The starting design is a nanobody that sits against a membrane protein from Xanthomonadaceae, holding it mainly through CDR2 and CDR3.

Target sequence, possibly a single domain of the protein: MAVAEAESASAAPDAATEADYRQSVSKALAKTPGVIRGIWQTQLTLVIDRSGDDAQVWPRICKEVERYPSLRTVRIQLNPRPDHDEPVRWRQCRTF

Starting nanobody: QVQLQESGGGLVQPGGSLRLSCAASGLTSRIHEMGWFRQAPGKEREFVAMIMTSIGITDYADSVKGRFTISRDNGKNTVYLQMDSLKPEDTAVYYCAALVILSPDPDYIDLEISWGQGTQVTVSS

The two are predicted to dock like this:
Amino acid sequence: MAVAEAESASAAPDAATEADYRQSVSKALAKTPGVIRGIWQTQLTLVIDRSGDDAQVWPRICKEVERYPSLRTVRIQLNPRPDHDEPVRWRQCRTF
Amino acid sequence: QVQLQESGGGLVQPGGSLRLSCAASGLTSRIHEMGWFRQAPGKEREFVAMIMTSIGITDYADSVKGRFTISRDNGKNTVYLQMDSLKPEDTAVYYCAALVILSPDPDYIDLEISWGQGTQVTVSS
């Protein structure tokens, strides 16, 4: 039987709780070396401005996002460093 | 390595509807997400909608929520953008985009964007 409340029984936190998780991630990223800021463009898209190179920042960004399992599907857009001619990068931190 | 072909653009009256299509070919098993961006004259290209191809999760820009619907056909690597209640501010070149897996990594899914050539949508009274 498809339970009308299946989503409320076990799976995801409610929308207010997920918003708290996203805010917590943004606050932590603002204090993360090599990261300038993380801004949620949508509830599934996190846009990163950074000063550090990819190898420095990706582990640090992913550490913060992975603290909350409900955020594991979010798309992370990594903007180029200021004054660098490099492409925008996209990544999802966790693989299943 | 992935090629994208858009169709369905055109001229439409305000309040009207259009359906865009994008067919992917090439290394389509590497496609993680497909969707749409748009660019109006003199403006930056902006995100419109995306769908994760394996699990079907959708994402929309706030400006199009409730008016646009992204969908895919079963296993054919084609995505559609149903655009309803069109407004003059929706006038833009619409680009199909695919986020393609670059290489496996145990801790990440590393992605690169691939672009279509674009299709013009004009909403004019």

Residues are numbered sequentially along each chain, not by an antibody scheme. In CDR3, I109 and L111 pair their backbones with a target strand at Q92 and W90, while D110 forms a salt bridge with target R91. In CDR2, D59 reaches target T42, L44, T45 and R75. In CDR1, H32 meets target Q92 and E33 meets target R75. All structures and binding outcomes here are computed predictions, and none has been measured.

Each round makes substitutions in the working design, the best nanobody so far.

Problem 1. Binder T58, in CDR2, only grazes target L44. Describe the predicted binding consequence of T58→W or two.

Solution. Steep decline. The variant has no reliable placement on the target. The threonine's faint contact does not explain so large an effect.

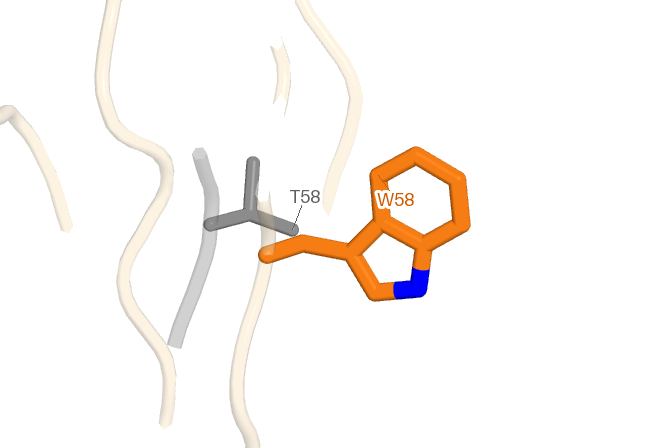
T58→W, with the old side chain gray and the new one orange; target residues, blue in close-ups, are too distant to appear here. Here and below, any dashes link polar atoms that lie close in one sampled model; the description keeps to bonds found in a majority of the models.

Problem 2. Binder D59 hydrogen-bonds to target T42 and T45, rests against T42 and L44, and forms a salt bridge with R75. Would D59→G be expected to raise or lower binding?

Solution. Lower it, most likely. No dependable complex emerges. Glycine removes the carboxylate that suits this patch of hydroxyls and positive charge, and may also loosen CDR2.

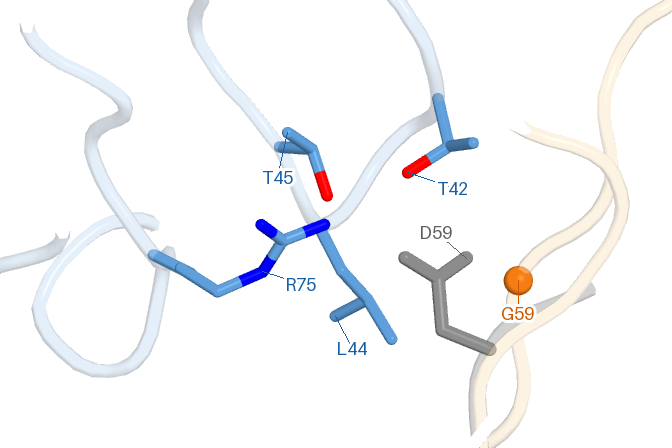
D59→G beside target T42, L44, T45 and R75.

Problem 3. Binder D110 pairs its charge with target R91. Is the D110→I variant predicted to be a weaker or stronger partner?

Solution. Much weaker, it appears, with no trustworthy binding position. Isoleucine cannot form the salt bridge and probably leaves the arginine's charge uncompensated.

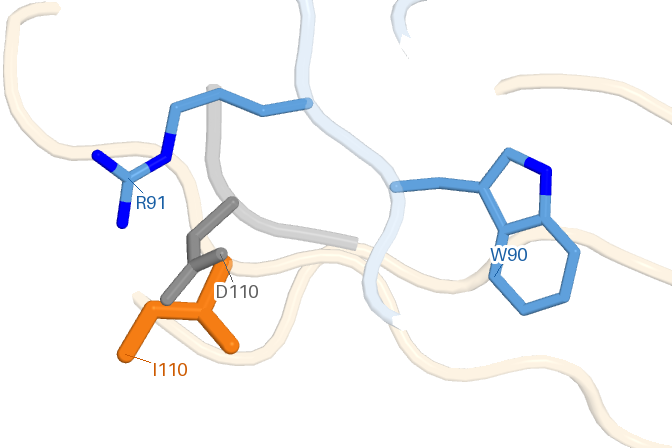
D110→I, overlaid on the earlier pose, near target W90 and R91.

Problem 4. Binder I57, in CDR2, brushes target L44 and T73, while P104, in CDR3, has no lasting contact. Quick check on I57→Q with P104→V: predicted gain, loss, or wash?

Solution. Gain. Q57 lies against target L44 and hydrogen-bonds to T73, whereas V104 only skims target R94. Glutamine's amide suits a threonine hydroxyl, but the round does not separate the two substitutions. Both enter the working design.

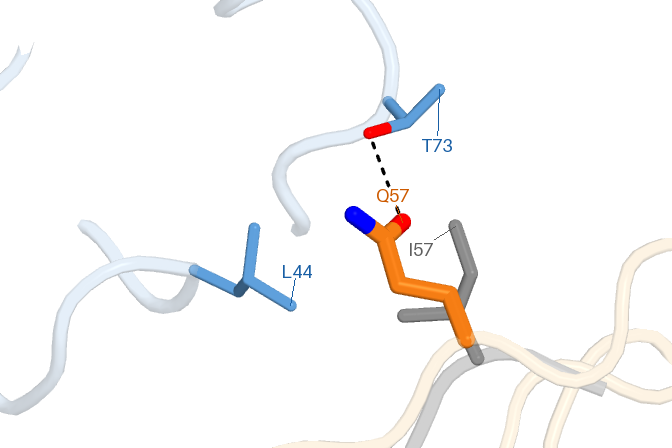
I57→Q with target L44 and T73.

Problem 5. Binder I55, in CDR2, grazes target T73, and L99, in CDR3, leans on target W90. Briefly, what is the predicted binding consequence of I55→V with L99→R?

Solution. Sharp decline. The nanobody cannot be placed with confidence. A new positive charge near target R75 may be repelled, although the valine could share the blame.

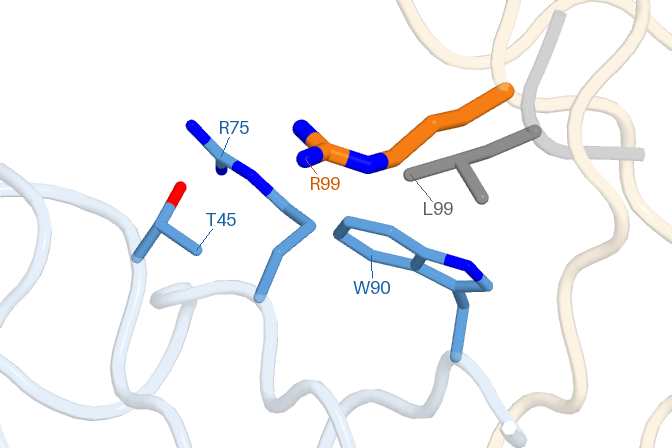
L99→R among target T45, R75 and W90.

Problem 6. Binder I109 sits against target Q92, and their backbones hydrogen-bond. Relative to the working design, would I109→T be expected to raise or lower binding?

Solution. Lower it, most likely, and no clear arrangement results. Threonine offers the same backbone groups, so the loss suggests that isoleucine's larger, nonpolar side chain helps support the pairing.

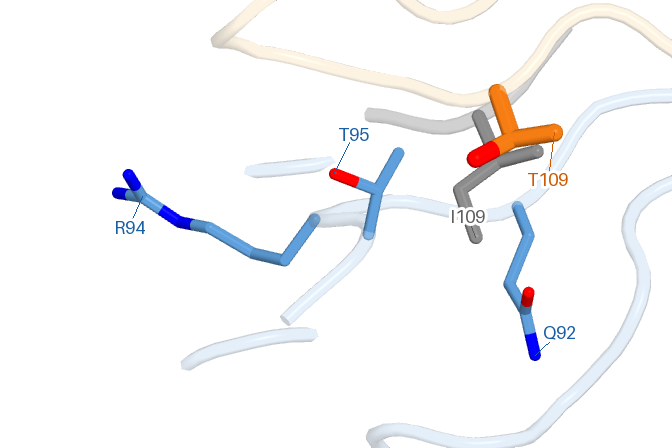
I109→T alongside target Q92, R94 and T95.

Problem 7. In CDR3, D110 bridges to target R91 and I113 presses on target W90. Does D110→Q with I113→S make a weaker or stronger predicted partner?

Solution. Far weaker, it appears, leaving the new contacts uncertain. Glutamine lacks the negative charge, and serine offers little surface to a tryptophan ring. Either could be responsible.

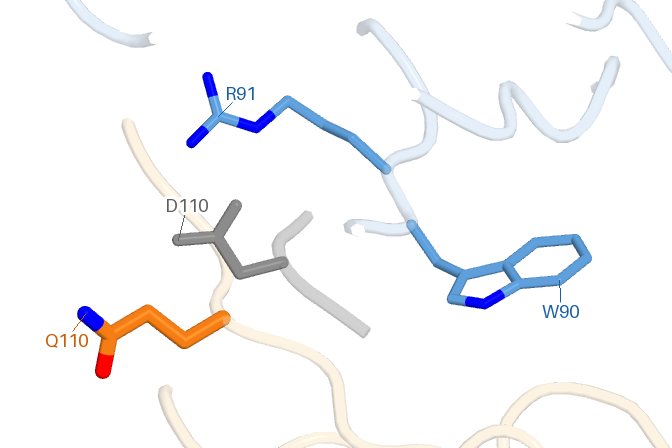
D110→Q, superimposed on the earlier pose, with target W90 and R91.

Problem 8. Binder L99 contacts target W90, and binder D110 pairs with target R91. Is L99→Y with D110→W a predicted gain, loss, or wash?

Solution. A large loss, with no reliable complex. Removing the salt bridge is a plausible cause, as in round 3, but the tyrosine's own effect cannot be read from this pair.

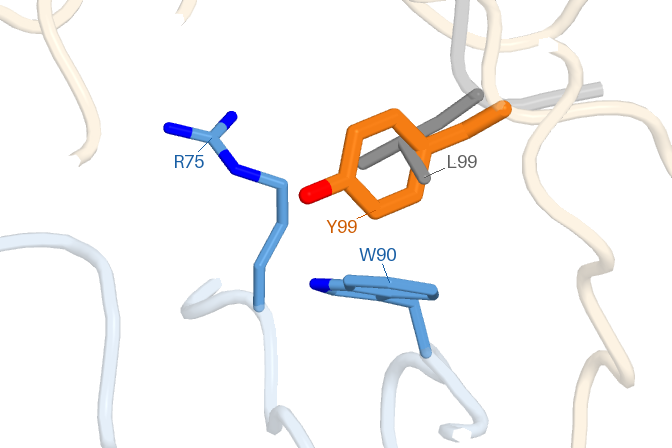
L99→Y near target R75 and W90.

Problem 9. Binder H32 hydrogen-bonds to target Q92, and binder T58 just reaches target L44. Sum up the predicted effect of H32→Q with T58→F.

Solution. Decline. Q32 keeps the hydrogen bond and F58 remains marginal, but the nanobody shifts. Binder I109, L111 and I113 lose their packing against target Q92, R91 and W90, respectively. The cost probably arises there in CDR3, though which substitution causes the shift is unclear.

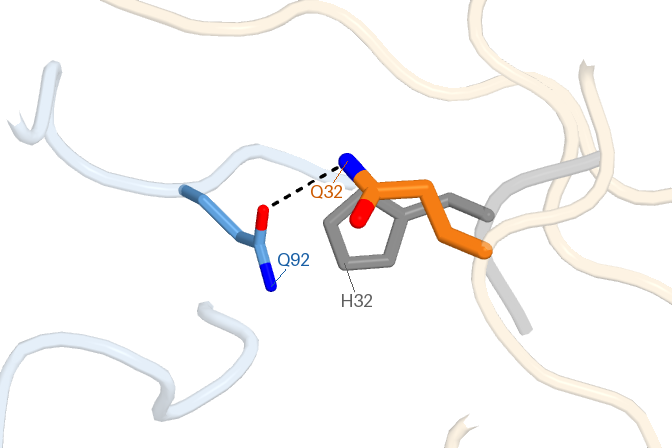
H32→Q with target Q92.

Problem 10. Binder Q57 rests on target L44 and hydrogen-bonds to T73, while Y108, in CDR3, lies against target R91. Should Q57→L with Y108→L raise or lower predicted binding?

Solution. Lower it greatly, most likely. No convincing placement is found. The pair removes both a hydrogen-bonding amide and an aromatic ring suited to lying along arginine, so the cause is unresolved.

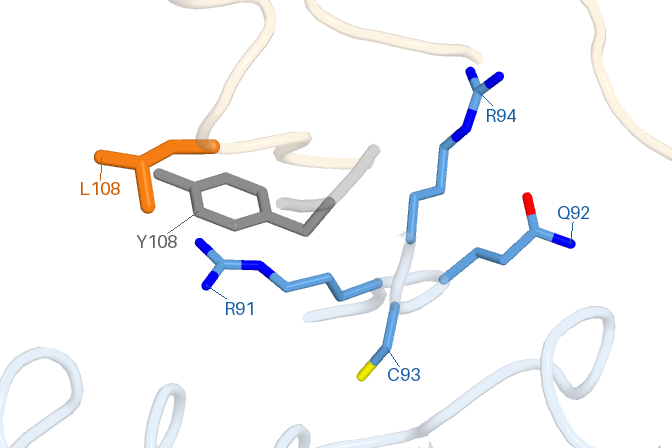
Y108→L, laid over the earlier pose, beside target R91, Q92, C93 and R94.

Problem 11. Binder I109 meets target Q92 through packing and backbone bonding, and binder D110 bridges to target R91. Is the variant with I109→T and D110→W expected to be a weaker or stronger partner?

Solution. Much weaker, it appears, and its position is uncertain. Both sites have already suffered from single substitutions, and changing them together probably undermines the hold on the target strand.

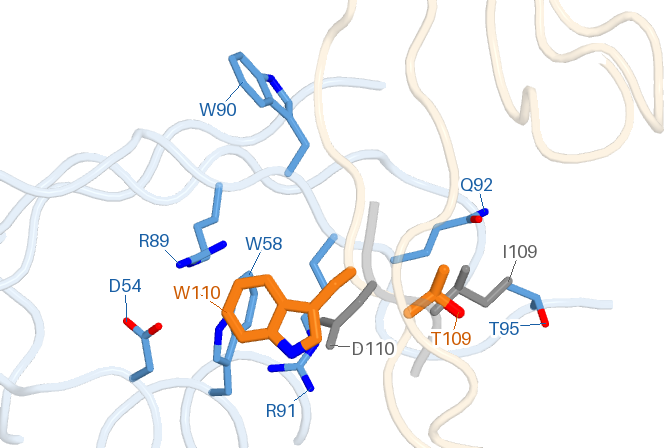
I109→T and D110→W with target residues including W58, W90, R91 and Q92.

Problem 12. Binder D59 makes polar bonds to target T42, T45 and R75 and touches L44. Quick check on D59→V: predicted gain, loss, or wash?

Solution. A heavy loss, without a dependable bound structure. Valine is close to aspartate in size but cannot make its side-chain bonds. Together with round 2, this suggests that the site needs polar chemistry.

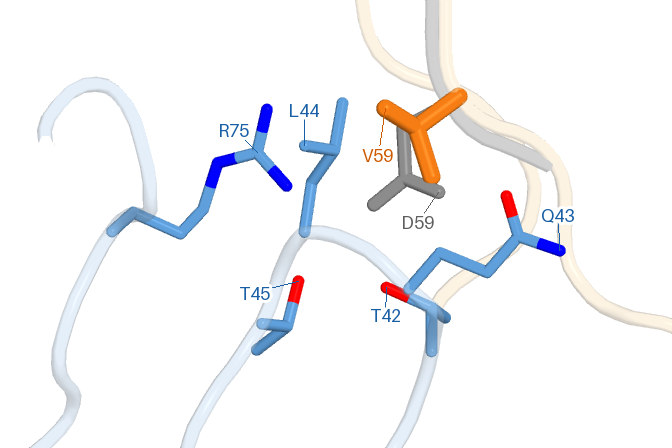
D59→V, overlaid on the earlier pose, amid target T42, Q43, L44, T45 and R75.

Problem 13. Binder T58 still skims target L44, now in a design carrying Q57 and V104. What binding consequence is predicted for T58→W?

Solution. None, essentially. The tryptophan also only skims target L44, although binder E33 gains packing against target R75, and binder I55 against target T73. The contrast with round 1 suggests that the surrounding sequence decides whether this ring is tolerated. The working design keeps T58.

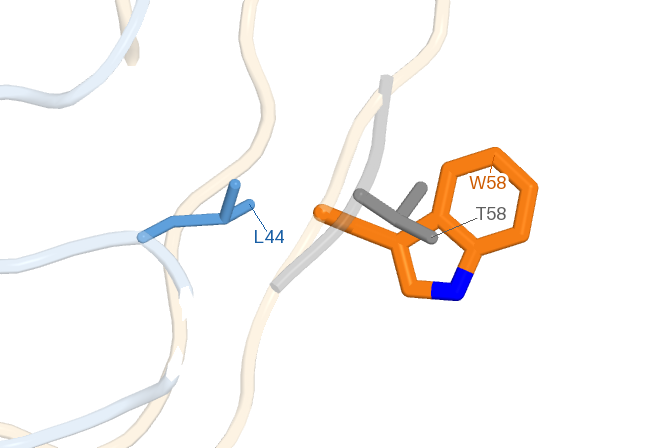
T58→W near target L44.

Problem 14. Binder Y108 leans on target R91, while binder I109 packs and pairs backbones with target Q92. Would Y108→W with I109→E be expected to raise or lower binding?

Solution. Lower it sharply, most likely. No credible complex is obtained. The larger ring may fit poorly, or glutamate may spoil the packing that isoleucine supplies.

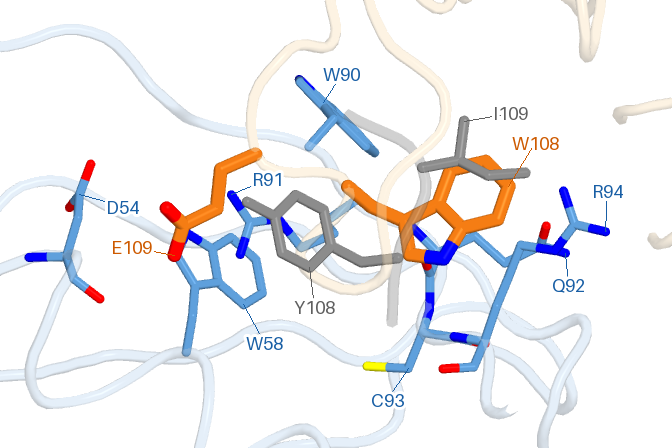
Y108→W and I109→E, set on the earlier pose, with target residues including W58, R91 and Q92.

Problem 15. Binder L99 rests against target W90. Is the variant with L99→Y alone a weaker or stronger predicted partner?

Solution. Stronger, it appears. Y99 lies against target W90 and R75 and hydrogen-bonds to the arginine. An aromatic ring with a hydroxyl plausibly suits both neighbours.

Elsewhere, binder L111 gains packing on target R75 as binder M50 loses it. Binder D59 gives up its bonds to target T45 and R75 and gains one to the backbone of target L44. Y99 joins the working design, and the result points to D110→W as the likely liability in round 8.

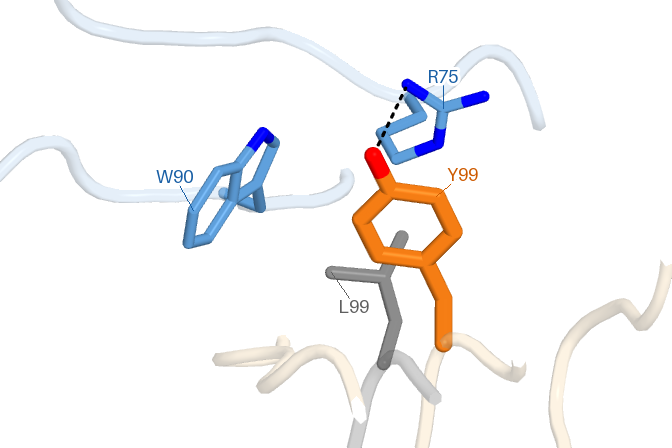
L99→Y with target R75 and W90.

Problem 16. Binder Q57 sits against target L44, which binder T58 only brushes. Is Q57→L with T58→W a predicted gain, loss, or wash?

Solution. Gain. The nanobody shifts, with L57 keeping the contact on target L44. Binder W58 now spreads over target A6, E7, S8 and S10, and its backbone hydrogen-bonds to target Q43. Binder D59 trades its hydrogen bond to target T42 and its contacts with L44 for a bond to the Q43 backbone. Binder H32 gains a bond to the target T73 backbone, and binder M50 meets target L44.

The broad ring seems to find a new surface in this orientation. Since T58→W alone has not helped, it may depend on L57, Y99 or both. Both substitutions are carried forward.

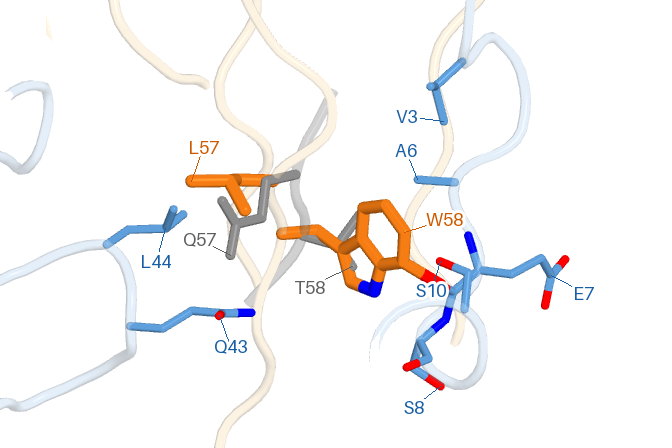
T58→W and Q57→L, with the old binder laid onto the new pose, near target A6, E7, S8, S10, Q43 and L44.

Problem 17. Binder D59 touches target T42 and Q43 and bonds to the latter's backbone. Binder L111 nestles against target R75, W90 and R91, pairing backbones with W90. Briefly describe the predicted consequence of D59→S with L111→I.

Solution. Severe decline, with no reliable placement. Serine may be too short to replace aspartate, and isoleucine's branch beside the backbone may disturb the fit against the strand. Their effects cannot be separated.

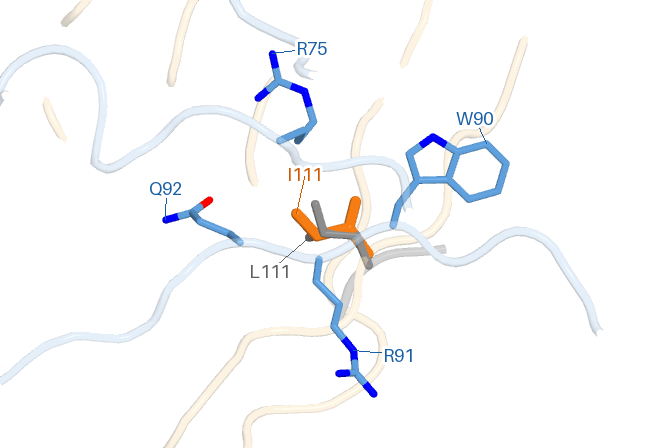
L111→I among target R75, W90, R91 and Q92.

Problem 18. Binder W58 covers target A6, E7, S8 and S10 and bonds through its backbone to Q43. Binder Y99 contacts target W90 and hydrogen-bonds to R75. Would W58→R with Y99→M be expected to raise or lower binding?

Solution. Lower it, most likely. R58 finds no stable contact, while M99 packs against target R75 and W90 without the hydrogen bond. As the nanobody shifts, its D59 regains a bond to target T42 and packing on L44. However, its M50 and M52 leave target L44, and its H32 loses the bond to target T73. Either missing ring could account for the decline, and the working design keeps both.

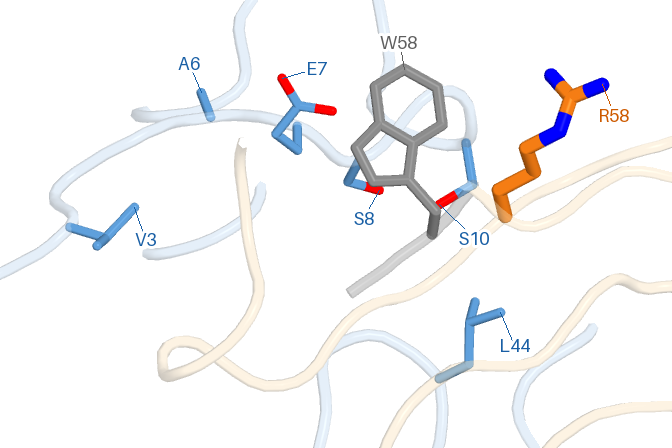
W58→R near target V3, A6, E7, S8, S10 and L44.

The best design overall comes from round 16 and differs from the start by I57→L, T58→W, L99→Y and P104→V. It is predicted to bind far better than the starting nanobody, with moderate confidence in the modelled interface.

Final sequence: QVQLQESGGGLVQPGGSLRLSCAASGLTSRIHEMGWFRQAPGKEREFVAMIMTSIGLWDYADSVKGRFTISRDNGKNTVYLQMDSLKPEDTAVYYCAAYVILSVDPDYIDLEISWGQGTQVTVSS

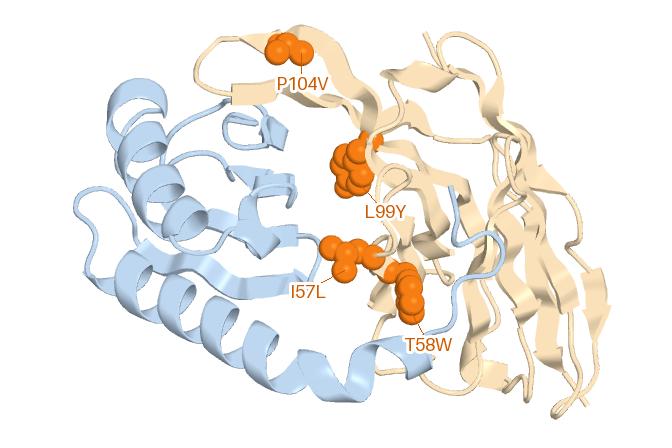
The whole final complex, with the target pale blue, the binder pale orange and the side chains that differ from the start as orange spheres.

The predictions favor a binder whose CDR3 runs along target W90, R91 and Q92. Binder I109 and L111 supply backbone pairing and nonpolar packing, flanked by aromatic Y108 and nonpolar I113, while D110 supplies a negative charge for target R91. Every variant lacking that aspartate fares far worse. Tyrosine is favored at binder position 99, where it serves both target R75 and W90, and the binder's H32 and E33 add polar contacts.

In CDR2, the predictions favor aspartate at 59, with nonpolar M50, M52 and L57 around target L44. Tryptophan at binder position 58 reaches the target's N-terminal segment, but is favored only in the design that also has L57 and Y99. The changes to avoid are removing either aspartate, making binder position 109 polar and, more tentatively, placing a positive charge near target R75.